A phenylalanine on one strand of small nuclear ribonucleoprotein E sits in the middle of the site for this nanobody, with a helix, two acidic residues and a partly hydrophobic strand surface around it. Every structure and binding effect here is computed, and none has been checked at the bench.

Target: MSGRQQRVMVQPINVIFRHLQQKSKAIIWLYDNVEMRIHGRIIGFDEFMNVVVDEAEEVYAKDSKPRRSVGRILLKGDNITLIQPAQ

Starting nanobody: EVQLVESGGGVVQPGGSLRLSCAASGFRSLIVLMYWYRQAAGIERELIASISNIGFPFYVDSVKGRFTISRDNSENTMYLQMNSLRAEDTGLYYCAADKRSSPGSFVLDEYWGQGTLVTVSS

The two are predicted to dock like this:
């Protein structure tokens, strides 16, 4: 029965918090499309880690397709693999 | 059509409290999130708090612990309880909402109120 360990998890919400606070652009990686990422500003989120992204663009790996502006969109939390700051 | 009308702004001394209201008319089940933004003179409008349709809140660091966002779905009203007000809280406070363009759409339409003024001064 010993050996069970409760981890202190780095909550995905804290990452979203920082992006909202800093008003910086983010790059969002998706499970359902590994060659496309969403670039935009995270401006809201809910309890399921669904996020509202404003000024959103579809950006393709190695510029295989032109970027496409998609406006303000909702991304499903279960489709997000990684959120990183844009430079 | 969703319309947002803020009220409750006013003049208050530092350390005081105000409660803002945002009445939503034309409410539909397609609202994703509601927000409070503020704009001080000469500064870009900034997000300060948001709330999901089931009441999950977010606060920026500068207001966390002092402000409480809430909503009452039976009256289609969002609230911002502002305590321990400081001079830097002075500004025009806007209610905003994101609504799905249609059922099942991931594209969102944004709605804004006209703002309510909060002045914190000695």
């Amino acid at each position: 029965m010993s050996g069970r360990q409760q981890r202190v998890m780095v909550q995905p919400i804290n990452v979203i918090f920082r992006h909202l606070q800093q008003k910086s652009k983010a790059i969002i990686w998706l499970y359902d499309n590994v060659e496309m990422r969403i670039h935009g500003r995270i401006i809201g989120f809910d309890e399921f880690m669904n996020v509202v992204v404003d000024e959103a663009e579809e950006v393709y790996a190695k510029d295989s397709k032109p970027r496409r502006s998609v406006g303000r969109i909702l991304l499903k939390g279960d489709n997000i693999t990684l959120i990183q700051p844009a430079q | 059509e969703v319309q947002l009308v803020e009220s409750g702004g006013g003049v208050v001394q530092p350390g005081g409290s105000l409660r803002l209201s945002c009445a939503a008319s034309g409410f539909r089940s397609l609202i994703v999130l509601m927000y409070w933004y503020r704009q001080a003179a000469g500064i870009e409008r900034e997000l300060i708090a948001s709330i999901s349709n089931i009441g999950f809140p977010f606060y920026v660091d500068s207001v966390k612990g002092r402000f409480t966002i809430s909503r009452d779905n039976s009256e289609n009203t969002m609230y911002l309880q502002m305590n321990s007000l400081r001079a830097e809280d002075t500004g025009l406070y806007y209610c905003a909402a994101d609504k799905r363009s249609s059922p099942g759409s991931f594209v969102l339409d944004e709605y804004w109120g006209q703002g309510t003024l909060v002045t914190v001064s000695s």

Numbering is sequential along each chain and follows no antibody scheme. That phenylalanine, target F45, meets binder L33 from CDR1 and F56 and F58 from CDR2. CDR2 also reaches target E47, while CDR3 runs along the target strand from R72 to L74, making backbone hydrogen bonds and salt bridges.

## Variant 1: Y35H and Y59L

Y35H with Y59L gives a large predicted loss against the starting design, which remains the running best. Binder Y35 only grazes target I43, G44 and V52, and binder Y59 is similarly marginal at target F17. The variant has no reliable modeled placement, and such light contacts do not explain why.

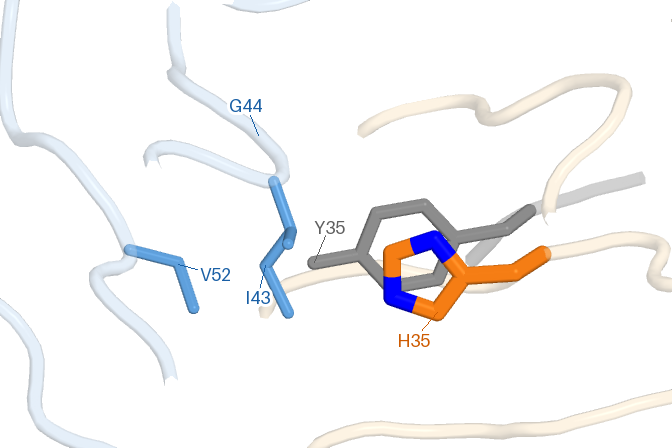
Y35H beside target I43, G44 and V52, with the old side chain gray, the new one orange and target residues blue. In every panel, a dashed line is a polar contact in that particular model; some don't hold up in repeat predictions, and the text doesn't count them.

## Variant 2: S52F and F106L

Combining S52F and F106L makes a far poorer predicted binder, so neither is kept. Binder S52 hydrogen bonds to target E47, while binder F106 rests against target L74 and K76. The new complex is too uncertain to read. A phenyl ring at 52 removes the hydroxyl and adds considerable bulk, a plausible cause, although this pair alone cannot assign blame.

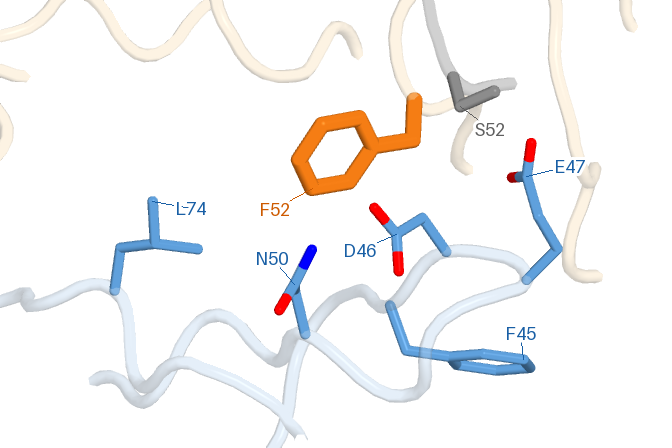
S52F among target F45, D46, E47, N50 and L74.

## Variant 3: F58Y and F106L

With F58Y and F106L, predicted affinity increases, and this becomes the running best. Binder Y58 retains the ring contacts with target F17, L20 and F45 and adds a hydrogen bond to Q21 on the helix. Binder L106 keeps the packing against target L74 and K76 and the backbone bond to L74. Elsewhere, binder F56 loses touch with target I13.

The new hydrogen bond may help, but neither change is isolated. Since leucine is acceptable at 106 here, S52F looks the likelier culprit in variant 2.

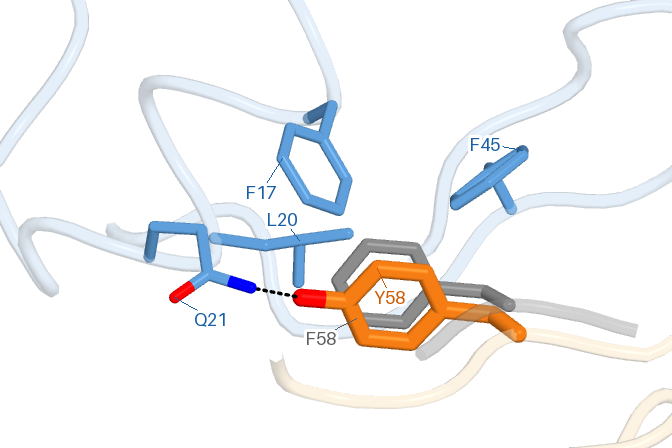
F58Y with target F17, L20, Q21 and F45.

## Variant 4: L33I and E110D

The pair L33I and E110D is predicted to be very harmful and is dropped. In the running best, binder L33 lies against target G44 and F45, and binder E110 forms a salt bridge with target R72. No dependable arrangement emerges for the variant. Both changes look conservative, but isoleucine branches closer to the backbone and aspartate has a shorter reach, so either could spoil a close fit.

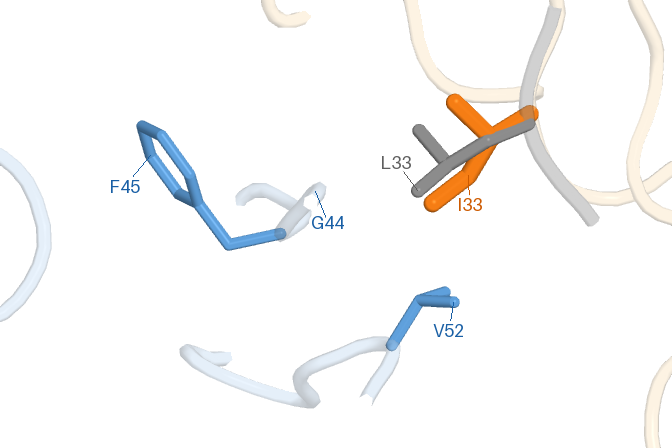
L33I near target G44, F45 and V52, with the variant laid onto the earlier design's pose.

## Variant 5: Y58F and L106R

Y58F plus L106R leaves predicted affinity about level, so the running best keeps Y58 and L106. Binder F58 gives up the hydrogen bond to target Q21, and binder F56 regains target I13. Binder R106 forms a salt bridge with target E58 and shifts its packing to I73, preserving the backbone bond to L74. The two changes may offset each other, or both may matter little.

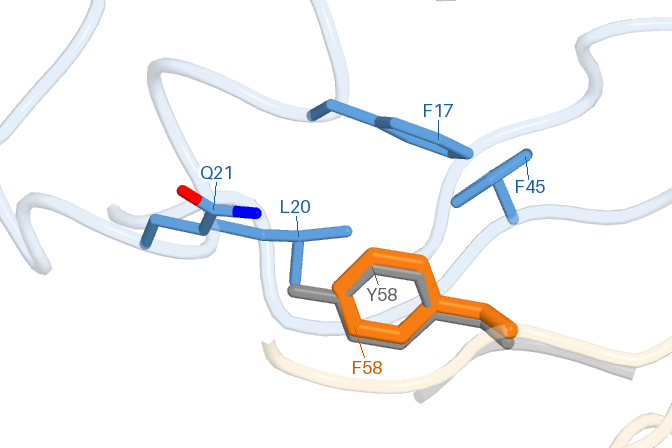
Y58F against target F17, L20, Q21 and F45.

## Variant 6: F56D and Y58F

Predicted affinity decreases sharply with F56D and Y58F, and the running best stands. The variant cannot be placed with confidence. Phenylalanine at 58 is compatible with earlier complexes, which points toward F56D. The binder's F56 ring covers target F45, D46 and E47, and aspartate would remove that cover while bringing a negative charge up to two acidic residues.

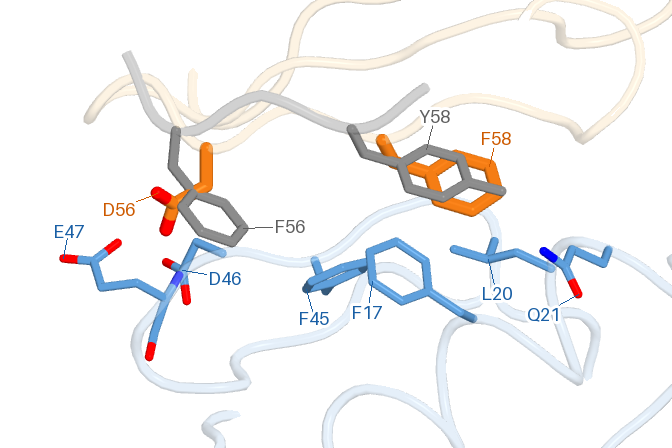
Y58F and F56D with target F17, L20, Q21, F45, D46 and E47.

## Variant 7: L30R and L106I

L30R together with L106I brings a predicted gain, and both enter the running best. Binder position 30 in CDR1 makes no consistent target contact with either side chain. Binder I106 leans on target I73 in place of L74 and K76, keeping the backbone bond to L74. Framework residue D61 also gains a hydrogen bond to target Q21.

A beta-branched residue suits an extended backbone, so isoleucine may favor the strand pairing. An indirect contribution from R30 remains possible.

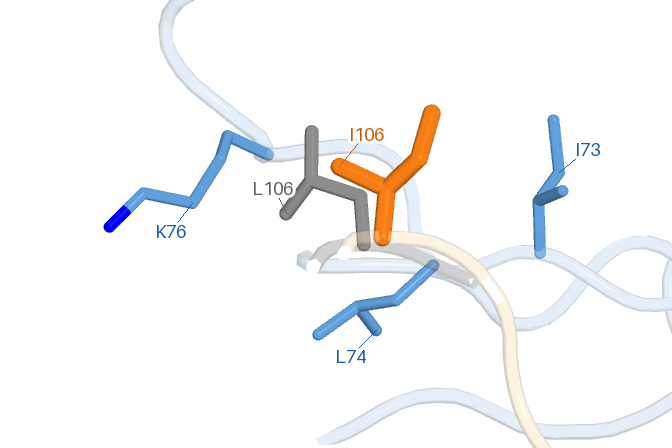
L106I alongside target I73, L74 and K76.

## Variant 8: F56H and E110D

F56H and E110D produce a much poorer predicted binder and are not carried forward. There is no trustworthy geometry to inspect. Histidine offers a smaller, more polar ring where binder F56 meets target F45, D46 and E47. Aspartate could strain the salt bridge from binder E110 to target R72, at a spot already close to the like charge of target D54. E110D has now appeared in two large losses, but never alone.

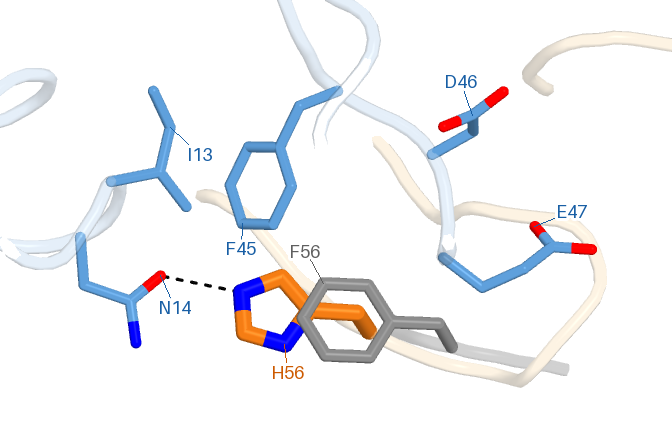
F56H near target I13, N14, F45, D46 and E47.

## Variant 9: L33V

L33V alone causes a large predicted loss, so leucine stays. Binder L33 fits against target G44 and F45, whereas the valine version finds no convincing docking position. Glycine has no side chain to meet a partner halfway, and valine is probably too short or too branched near the backbone to fill the space. L33I could therefore have been enough to sink variant 4.

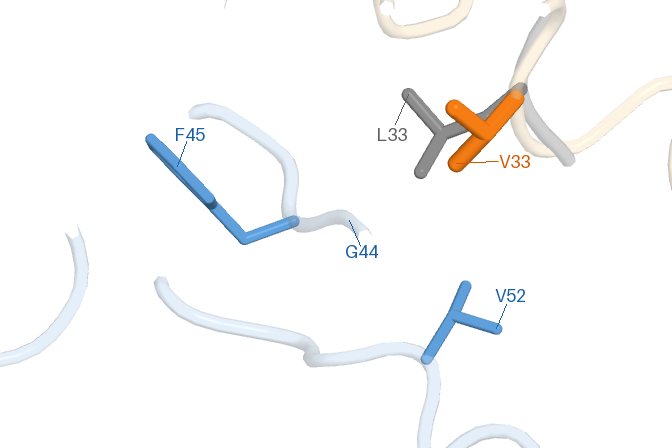
L33V facing target G44, F45 and V52.

## Variant 10: F56L and Y58R

Introducing F56L and Y58R is predicted to be strongly harmful, leaving the running best unchanged. These changes remove both CDR2 rings around target F45, including the one that reaches helix residues F17 and L20. The resulting placement is uncertain. Leucine offers less flat surface and arginine brings charge to a hydrophobic patch, so either might account for the loss.

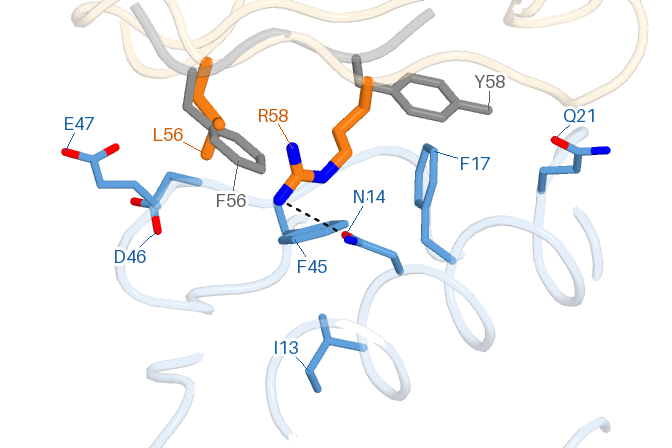
Y58R and F56L amid target I13, N14, F17, Q21, F45, D46 and E47.

## Variant 11: I54T

The single change I54T yields a better predicted binder and joins the running best. Binder I54 simply rests against target E47, while T54 hydrogen bonds to it. Threonine preserves the beta branch and supplies a hydroxyl, so the gain likely comes from giving this charged loop residue a polar partner.

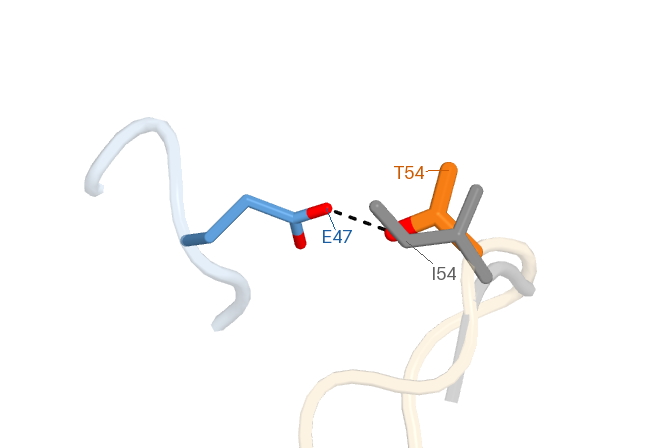
I54T next to target E47.

## Variant 12: L33P and L108Q

L33P with L108Q leads to a steep predicted loss, and both are discarded. In the running best, binder L33 contacts target G44, F45 and V52. Binder L108 nestles against target V52, R72, I73 and L74 and shares a backbone hydrogen bond with R72. The variant has no credible bound arrangement. Proline may distort the backbone and glutamine makes a hydrophobic contact polar, but their effects cannot be separated.

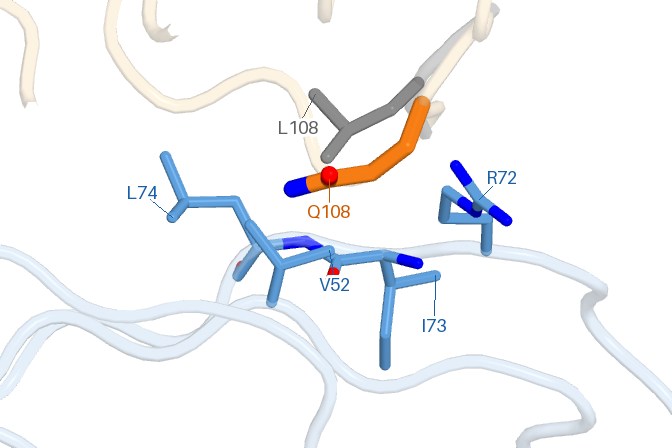
L108Q by target V52, R72, I73 and L74, with the variant superimposed on the earlier design's pose.

## Variant 13: D98L and V107R

Predicted affinity decreases greatly with D98L and V107R, so the running best holds. Binder L98 touches target V52 and R72, but the salt bridge that D98 makes to R72 is gone. Binder position 107 stays peripheral, though arginine there adds positive charge near target R72.

Other contacts shift too: binder L33 loses target F45 and binder S52 loses its hydrogen bond to target E47, while binder Y35 gains one to the target I43 backbone. The new contacts apparently cannot repay the poorer charge pairing and disturbed fit.

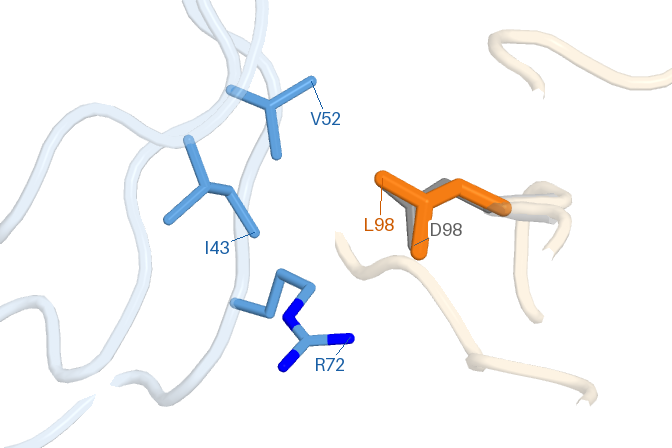
D98L with target I43, V52 and R72.

## Variant 14: L33M and S52I

Together, L33M and S52I are predicted to be highly harmful, and neither is retained. Binder M33 reaches target G44 and V52 but no longer F45. Binder I52 presses against target F45 and D46 and cannot make serine's hydrogen bond to E47. Binder Y58 trades target F45 for Q21, and binder Y35 settles against target I43. Extra bulk at 52 may push its neighbors off F45, though methionine could also be responsible.

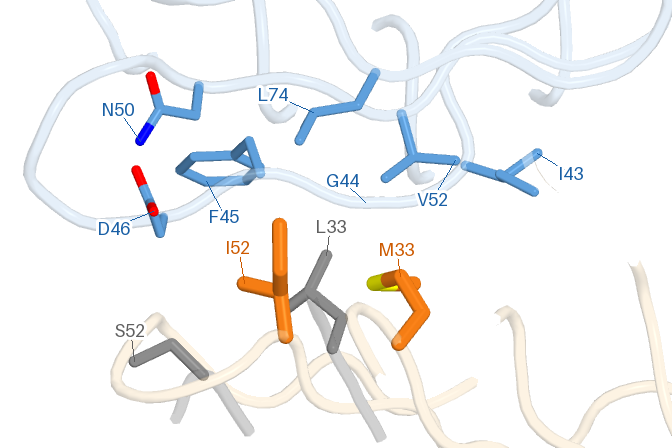
L33M and S52I among target I43, G44, F45, D46, N50, V52 and L74.

## Variant 15: R100Q

R100Q is predicted to be harmless but offers no clear gain, so R100 stays. Either side chain at this CDR3 position only brushes target L74, which probably explains the indifference. Binder V32 also loses its contact with L74 at no evident cost.

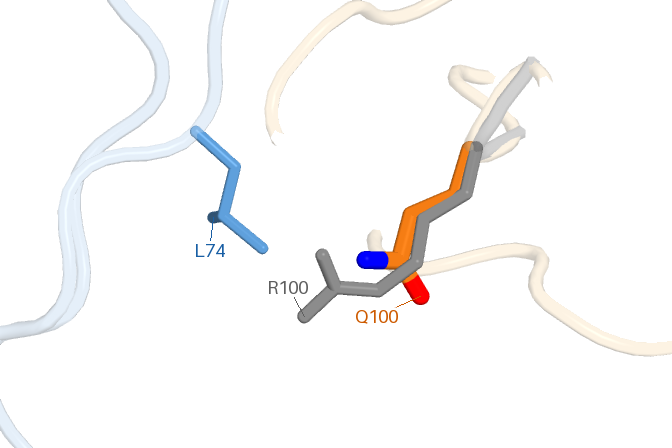
R100Q near target L74.

## Variant 16: T54K and I106M

T54K and I106M make a roughly equal predicted binder, and the running best is retained. Binder K54 loses threonine's hydrogen bond and hardly reaches target E47, forming no salt bridge. Binder M106 preserves the contact with target I73 and the backbone bond to L74. Longer-range charge attraction or a benefit from methionine might cover the lost bond, but the contacts do not settle it.

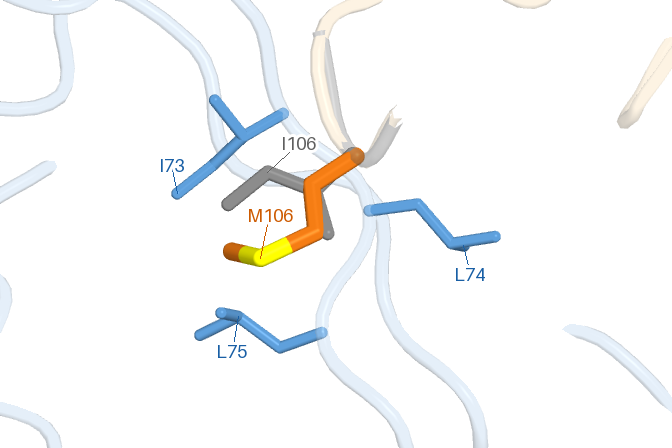
I106M beside target I73, L74 and L75.

## What this target wants

The best design overall is variant 11, carrying L30R, I54T, F58Y and F106I relative to the start. It is a far better predicted binder than the starting design, with a moderately confident modeled interface.

Final nanobody: EVQLVESGGGVVQPGGSLRLSCAASGFRSRIVLMYWYRQAAGIERELIASISNTGFPYYVDSVKGRFTISRDNSENTMYLQMNSLRAEDTGLYYCAADKRSSPGSIVLDEYWGQGTLVTVSS

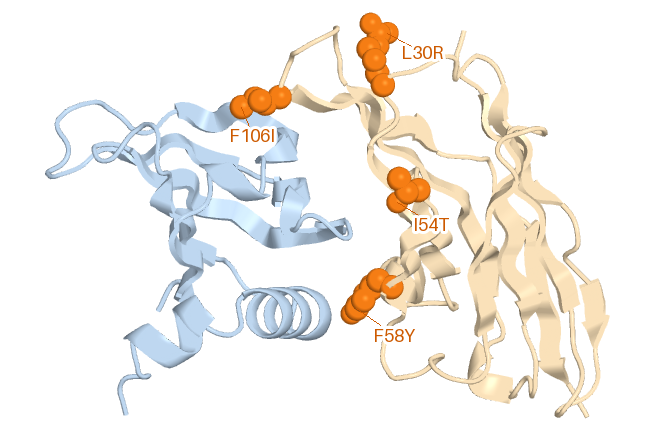
The final complex, with the target pale blue, the binder pale orange and side chains that differ from the start as orange spheres.

The predictions favor a closely fitted hydrophobic group around target F45: leucine at binder 33, phenylalanine at 56 and tyrosine or phenylalanine at 58. The evidence is cleanest at 33, where valine alone gives a large predicted loss. Beside target E47, they favor small hydrogen bond donors, serine at binder 52 and threonine at 54.

Along target R72 to L74, the favored designs keep backbone pairing through binder 106 and 108, leucine at 108, and acidic residues at 98 and 110 facing R72, although these positions change only alongside others. Binder 106 accepts several side chains, with isoleucine in the best design, and 100 tolerates glutamine.

The predictions argue against reshaping binder L33, adding bulk at 52, replacing the hydrophobic rings at 56 and 58, or weakening the acidic pairing with target R72.